# Nanobody edits against UPF0147 protein AMDU3_IPLC00001G0366

Target, the archaeal UPF0147 protein AMDU3_IPLC00001G0366: MDEMTQILVDTTKMLDDLISDYSVPRNIRKNIQAAKLKLSQNKGSLDVRAATSISTLDEIVNDPNTPGHARTLIYTIMGKLEILQKKASTLH

Starting nanobody (numbered sequentially along the chain): QVQLVESGGGLVQAGGSLRLSCAASGFTFSINAIYWYRQAPGKEREWVAAIVISRGITEYADSVKGRFTISRDNAKNTVYLQMNSLKPEDTAVYYCYVWASSKYWGQGTQVTVSA

Computed backbone of the complex, before any changes:
């Protein structure tokens, strides 16, 4: 499995874990699900999908209702997606 | 293989301090977050603190804010938990945790705080 595919799989699993984490408020989980959708859709280039997902996640980490353990995982996901975005953009 | 090895646990009187270490190997340290959890007898495992390694961003459970400090040493692939002003309620097995390719737990280190 190439590096970009592995990052996509890993970040998707991490997003799914947050979506099912009921210690995270429902509205936050719903917004995380929106970020996952932007990443996993079949439309658009991978670098744009990663960038759009990062933008959504950035709004979530700035929400004061996001629990600390979730916020740290979201920052980790964003960092991995930034790597994915850089690798995917070299296809331009 | 991913390994997380905790150390530094022990017996301490209330008001005392301990420093826990978590030595990490087998995954890319710099792009992950490292977590401390604890489990008291008869209770569910609870989150204590976390550090996002790349950014140095830290988060704490309300019960430990102001008393515990998480930090990292990137050269040693090690995360520390400095625990000050310890209370009997802090008595637990403390676990290091990472989500790298999967969820990985350390073996745990016992912290006992006597009155």
């Amino acid at each position: 499995m190439d590096e970009m595919t592995q990052i996509l799989v890993d970040t998707t699993k991490m997003l799914d874990d947050l979506i099912s984490d009921y210690s995270v408020p429902r509205n936050i989980r719903k917004n995380i699900q929106a970020a996952k959708l932007k990443l996993s859709q079949n439309k658009g280039s991978l670098d744009v999908r990663a960038a759009t997902s990062i933008s959504t996640l950035d709004e979530i980490v700035n929400d004061p209702n996001t629990p600390g353990h979730a916020r740290t995982l979201i920052y980790t996901i964003m960092g991995k997606l930034e790597i994915l975005q850089k690798k995917a953009s070299t296809l331009h | 293989q991913v390994q997380l090895v905790e150390s530094g646990g022990g017996l301490v009187q209330a008001g005392g301090s301990l420093r826990l270490s978590c030595a990490a190997s087998g995954f890319t340290f710099s792009i992950n977050a490292i977590y401390w959890y604890r489990q008291a007898p008869g209770k569910e495992r609870e989150w204590v603190a976390a550090i996002v390694i790349s950014r140095g961003i830290t988060e704490y459970a309300d019960s430990v804010k102001g008393r515990f400090t998480i930090s990292r040493d990137n050269a040693k692939n090690t995360v520390y938990l400095q625990m000050n002003s310890l209370k009997p309620e802090d008595t637990a097995v403390y676990y290091c945790y990472v989500w790298a390719s999967s969820k990985y737990w350390g073996q745990g280190t016992q912290v006992t705080v006597s009155a």

Every structure and binding effect described here was predicted by computation, not measured.

## Contacts across the CDR loops

The first mutant changed the binder's arginine 55 to tryptophan and lysine 103 to arginine. Arg55, in CDR2, had rested against target Tyr75, while Lys103, in CDR3, formed a salt bridge with target Asp17. This variant was predicted to bind far worse than the starting design. It had no reliable docked position, so neither new contacts nor each edit's share of the loss could be read.

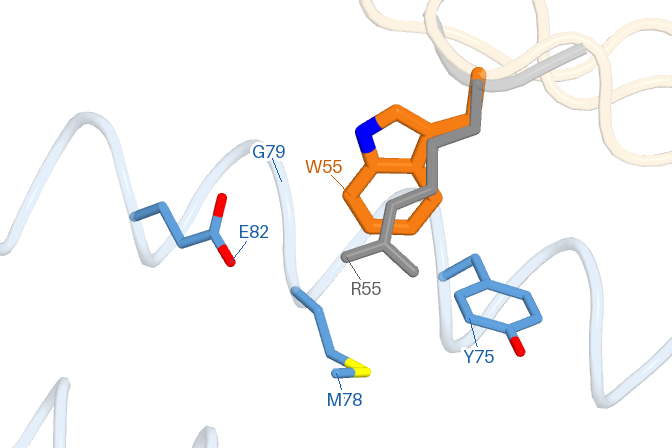
Arginine 55 to tryptophan near target Tyr75, Met78, Gly79 and Glu82, with the old side chain gray, the new one orange and target residues blue. The close-ups each come from a single predicted structure, whose polar contacts are dashed; the description keeps to bonds found in a majority of the models.

Changing phenylalanine 29 to serine replaced a CDR1 residue that had no consistent contact with the target. The edit likely made the nanobody a looser binder, according to the prediction. Ser29 made no lasting contact either, but binder Asn32 lost its hydrogen bond to target Lys80, and binder Tyr35 rearranged its contacts with target Thr72 and Leu73. The phenylalanine may have supported the loop from within.

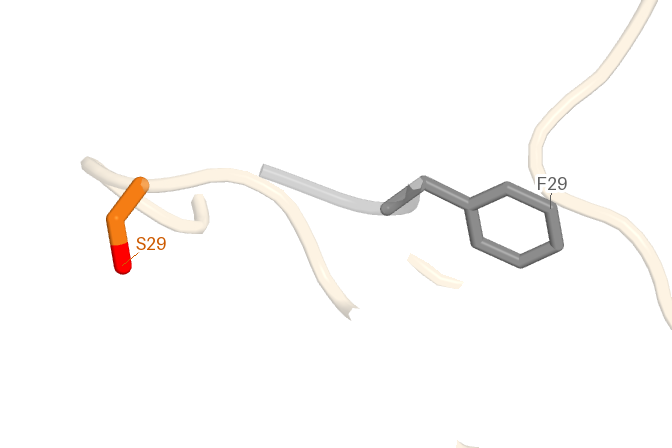
Phenylalanine 29 to serine, with the old binder laid onto the new pose and no target residue close enough to draw.

Alanine 33 to histidine came together with tryptophan 99 to alanine. Ala33, in CDR1, had grazed target Thr72 and Thr76, and Trp99, in CDR3, lay against target Lys13, Met14 and Asp17. Following these edits, predicted binding was far weaker, and no dependable pose emerged. Crowding at position 33, lost packing at 99, or both could have been responsible.

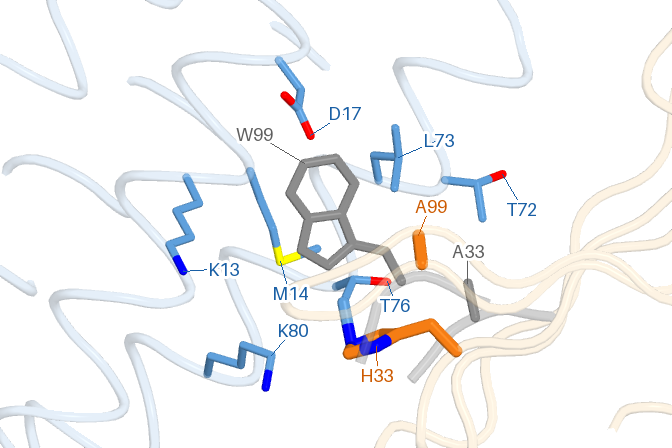
Alanine 33 to histidine and tryptophan 99 to alanine, with target Lys13, Met14, Asp17, Thr72, Leu73, Thr76 and Lys80.

Valine 52 to leucine altered a CDR2 residue that sat against target Thr72 and Tyr75. The prediction flagged a large affinity loss. The mutant could not be placed on the target with confidence, perhaps because the space beside this helix could not take a larger side chain.

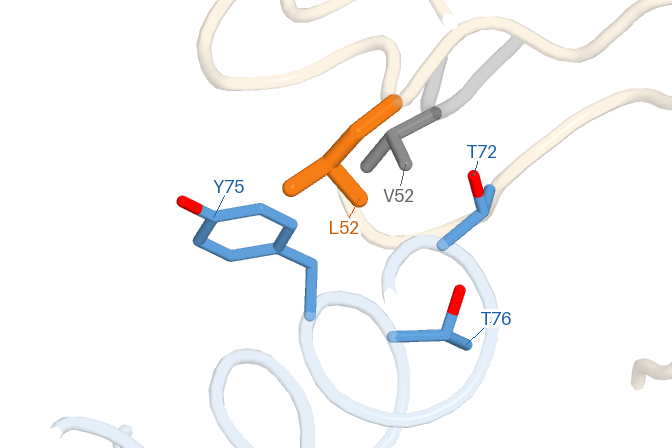
Valine 52 to leucine, with target Thr72, Tyr75 and Thr76.

## CDR3 and the edge of CDR1

The next mutant paired isoleucine 31 to leucine with tryptophan 99 to tyrosine. Ile31 had only brushed target Thr76, Lys80 and Ile83, while Trp99 covered target Lys13, Met14 and Asp17. The modelled interface bound better, and both edits passed into the best design so far.

Leu31 packed against target Ile83. Tyr99 lay on target Met14, Asp17 and Leu73, and hydrogen-bonded to Asp17 and the Lys13 backbone. Binder Tyr35 also gained packing on target Thr72. Improved fit at either edited site could have helped, so neither edit could take the credit alone.

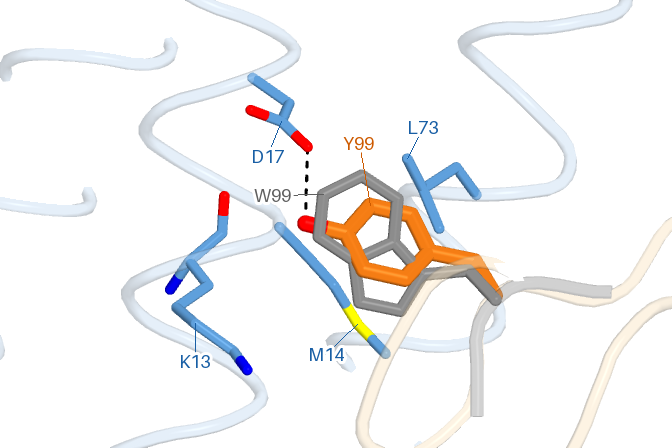
Tryptophan 99 to tyrosine, with target Lys13, Met14, Asp17 and Leu73.

Lysine 103 to arginine was then tried by itself, at the salt bridge to target Asp17. It was predicted to make a much looser binder than the best design so far. Arg103 kept the bridge, and the only contact lost was the packing of binder Tyr35 on target His69, which hardly explained so large a drop. This edit may also have accounted for the first mutant's result, leaving the effect of tryptophan at 55 unknown.

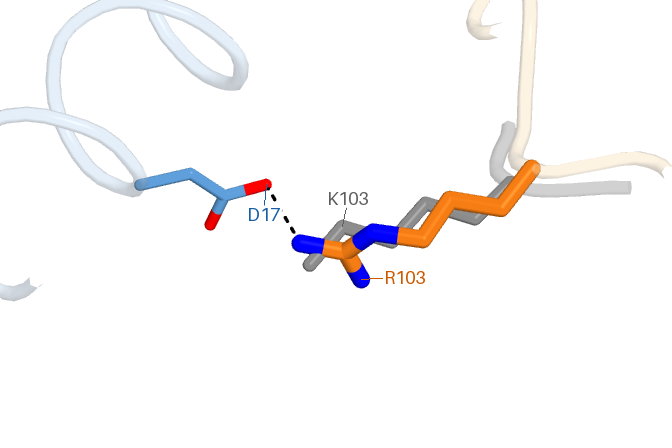
Lysine 103 to arginine, with target Asp17.

Serine 101 to histidine changed a CDR3 residue whose backbone hydrogen-bonded to target Lys13. Afterward, the nanobody was predicted to bind about as strongly as before, and the edit was not kept. His101 made the same bond, which probably survived because it did not involve the side chain.

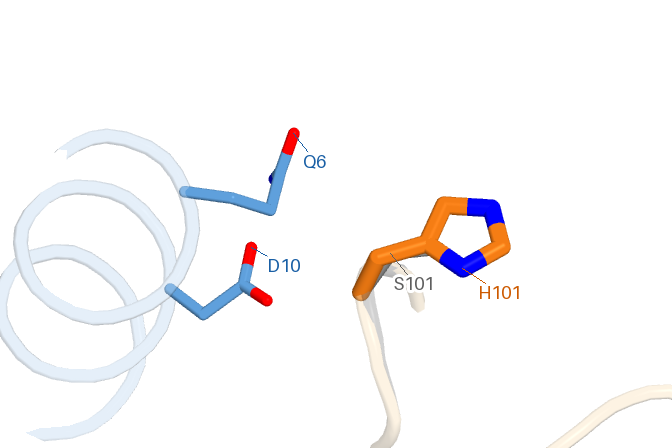
Serine 101 to histidine, with target Gln6 and Asp10.

## CDR1 beside target Thr76 and Lys80

Asparagine 32 to tyrosine replaced a hydrogen-bond partner of target Lys80. The computation pointed to an affinity gain, and this mutant became the best design so far. Tyr32 retained the bond and also packed against the lysine. Binder Tyr35 gained a hydrogen bond to the backbone of target His69, while binder Leu31 eased away from target Ile83. Tyrosine probably suited this site because it offers both a ring for lysine's carbon chain and a hydroxyl for its charged tip.

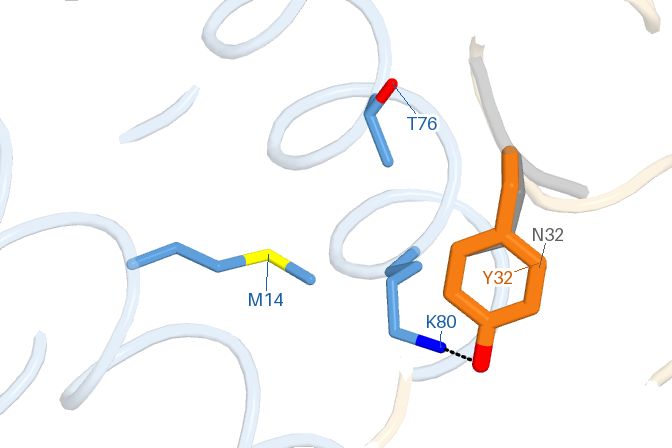
Asparagine 32 to tyrosine, with target Met14, Thr76 and Lys80.

Leucine 31 to asparagine was combined with alanine 33 to aspartate. Leu31 had been skimming target Thr76, Lys80 and Ile83, and the Ala33 backbone now hydrogen-bonded to Thr76. This variant's interface was computed to bind far worse.

Asn31 had no persistent contact, while Asp33 pressed against Thr76 and hydrogen-bonded to it. Binder Tyr35 shifted from target His69 toward Thr72, Leu73 and Thr76, and binder Tyr32 lost Lys80 entirely. The new contacts may have come at the cost of displacing the loop, though this mutant did not separate the edits.

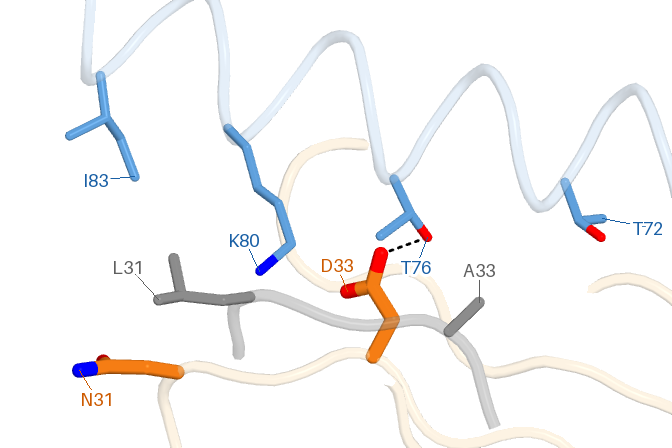
Alanine 33 to aspartate and leucine 31 to asparagine, with target Thr72, Thr76, Lys80 and Ile83.

Tyrosine 32 to methionine replaced the ring that both packed against target Lys80 and hydrogen-bonded to it. The expected result was a far looser binder than the best design so far. Met32 still lay against the lysine, and binder Leu31 returned to target Ile83, but the hydrogen bond was gone. Nonpolar contact alone seemed insufficient here.

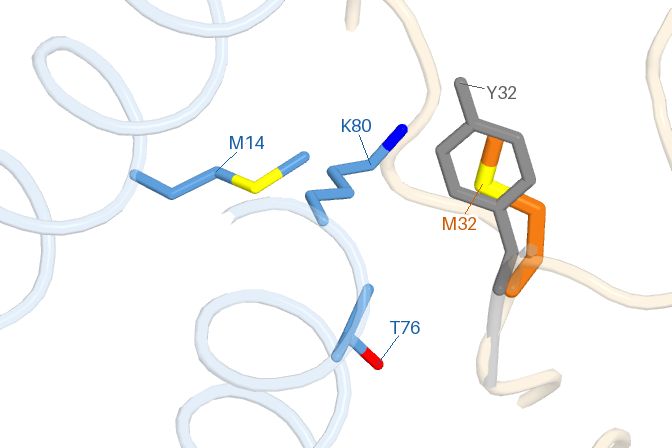
Tyrosine 32 to methionine, with target Met14, Thr76 and Lys80.

Tyrosine 32 to aspartate put a negative charge in place of the same partner of target Lys80. Following this edit, the nanobody bound more weakly in the prediction. Asp32 formed no salt bridge with the lysine and only grazed target Thr76. Binder Ser101 gained a hydrogen bond to target Asp10, but binder Tyr35 let go of target His69. Opposite charge apparently could not replace the tyrosine's reach and packing.

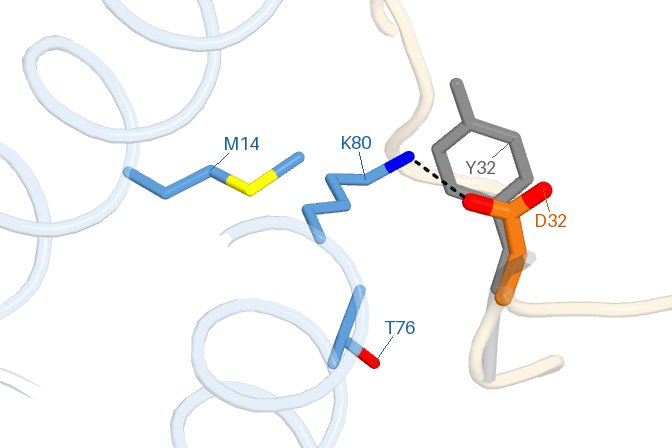
Tyrosine 32 to aspartate, with target Met14, Thr76 and Lys80.

## CDR2 and CDR1 along the Thr72 to Glu82 stretch

Valine 52 to isoleucine added a carbon to the side chain lying on target Thr72 and Tyr75. A large affinity loss was predicted, with no trustworthy pose. Isoleucine shares valine's branching near the backbone yet fared as poorly as leucine, which suggested that size was the limit.

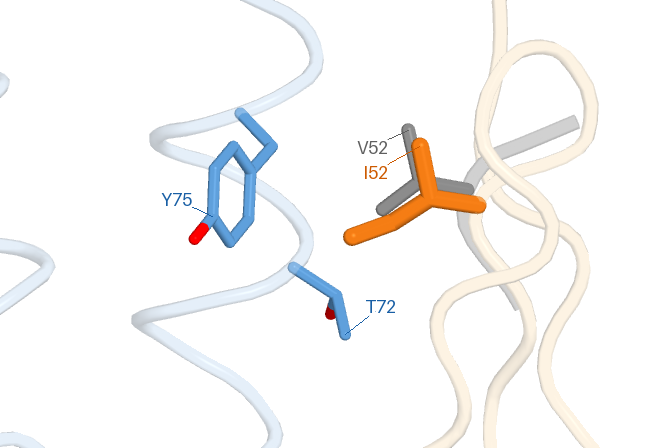
Valine 52 to isoleucine, with target Thr72 and Tyr75.

Arginine 55 to asparagine shortened a residue that, in the best design so far, packed against target Tyr75 and formed a salt bridge with target Glu82. For this variant, modelled binding was worse. Asn55 made only glancing contact with Tyr75, and the bridge disappeared. The short, neutral side chain probably lacked both the length and the charge to engage Glu82.

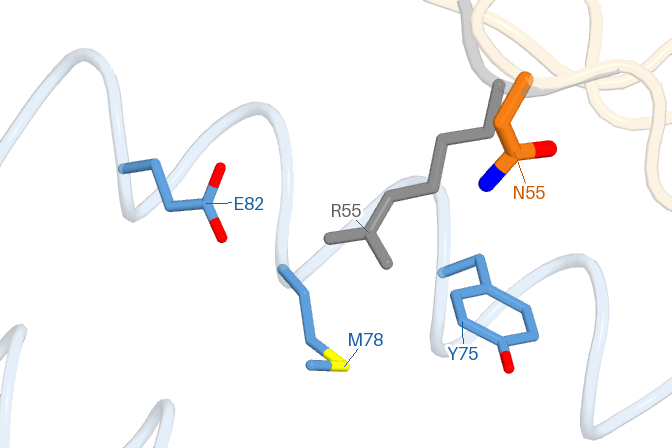
Arginine 55 to asparagine, with target Tyr75, Met78 and Glu82.

Tyrosine 32 to leucine again exchanged the CDR1 residue that held target Lys80. It was predicted to leave the nanobody a much looser binder. Leu32 kept no stable contact, and hydrogen bonds from binder Ala33 to target Thr76 and from binder Tyr35 to target His69 and Thr72 were lost too. Both nonpolar replacements had suffered large losses, suggesting that position 32 needed a polar group as well as reach.

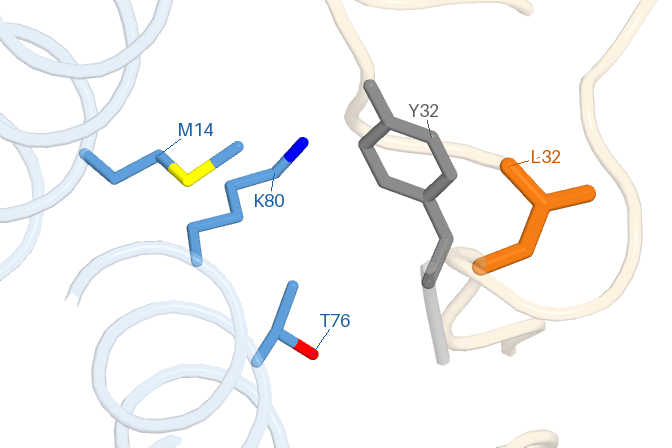
Tyrosine 32 to leucine, with target Met14, Thr76 and Lys80.

Alanine 50 to serine added a hydroxyl to a small CDR2 residue resting on target Thr72. Following the edit, predicted binding was stronger, and the mutant became the best design so far.

Ser50 kept the packing and added a hydrogen bond to Thr72, while binder Glu59 gained packing against target Arg71. Binder Ala33 lost its backbone bond to target Thr76, and binder Tyr35 lost its contacts with target His69. Serine probably helped by giving the threonine a polar partner with little added bulk.

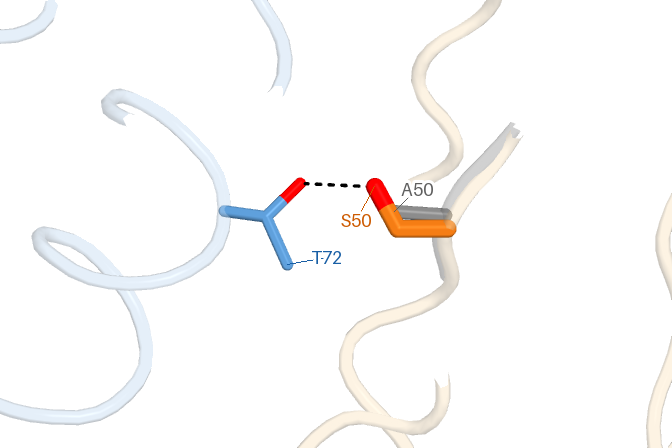
Alanine 50 to serine, with target Thr72.

## The patches around target Met14 and Ile83

Tyrosine 99 to leucine replaced a ring that lay on target Met14, Asp17 and Leu73 and hydrogen-bonded to Asp17. The prediction indicated little change in affinity, and tyrosine stayed. Leu99 covered the same residues without the hydrogen bond. Binder Tyr35 recovered its contacts with target His69, while binder Val52 lost its packing on target Tyr75. Filling this partly hydrophobic patch seemed to matter more than bonding to Asp17.

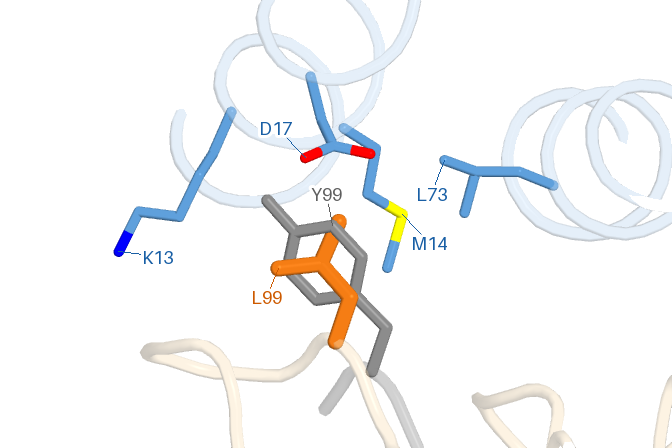
Tyrosine 99 to leucine, with target Lys13, Met14, Asp17 and Leu73.

Leucine 31 to asparagine was tried alone, where the leucine lightly touched target Thr76, Lys80 and Ile83. The edit was predicted to make the binder neither tighter nor looser, and it was not adopted. Asn31 brushed the same residues, as might be expected at a tolerant edge position. This pointed to aspartate at 33 as the likelier cause of the earlier paired loss, although that mutant had lacked Ser50.

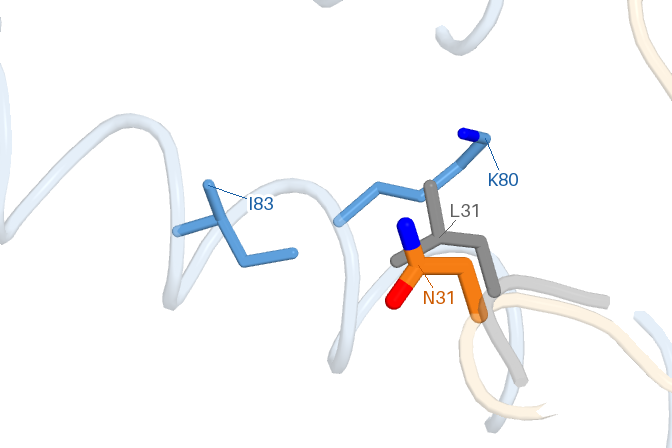
Leucine 31 to asparagine, with target Lys80 and Ile83.

## The whole interface

The best design overall carried isoleucine 31 to leucine, asparagine 32 to tyrosine, alanine 50 to serine and tryptophan 99 to tyrosine. It was predicted to bind far better than the starting nanobody, with a confidently modelled interface.

Final sequence: QVQLVESGGGLVQAGGSLRLSCAASGFTFSLYAIYWYRQAPGKEREWVASIVISRGITEYADSVKGRFTISRDNAKNTVYLQMNSLKPEDTAVYYCYVYASSKYWGQGTQVTVSA

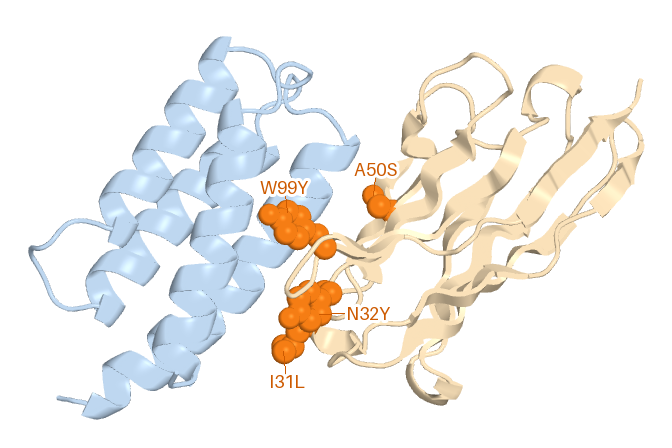
The whole final complex, with the target pale blue, the binder pale orange and side chains that differ from the start as orange spheres.

Along the target helix from Gly68 to Ile83, the predictions favored small side chains in the center and long ones at the sides. Target Thr72 was best served by a small hydroxyl at binder position 50 and a compact valine at 52. Target Lys80 favored tyrosine at 32, combining packing with a hydrogen bond, and target Glu82 favored a long, positive arginine at 55.

Several binder residues were never edited but supported the modelled interface. Tyr35 met target Thr72 and Leu73, framework Trp47 covered target Gly68 and His69, Ile57 lay on target Tyr75, and Glu59 formed a salt bridge with target Arg71.

Around target Met14, Asp17 and Leu73, the predictions favored a sizeable packing residue at binder position 99, with tyrosine and leucine about equal, and lysine at 103 for the salt bridge to Asp17. Positions 31 and 101 tolerated the changes tried alone. The predictions argued against enlarging Val52, replacing Tyr32 with a nonpolar or short acidic residue, swapping Phe29 for serine, and putting arginine at 103. Larger residues at 33 also looked unfavorable, though they were only tested alongside other edits.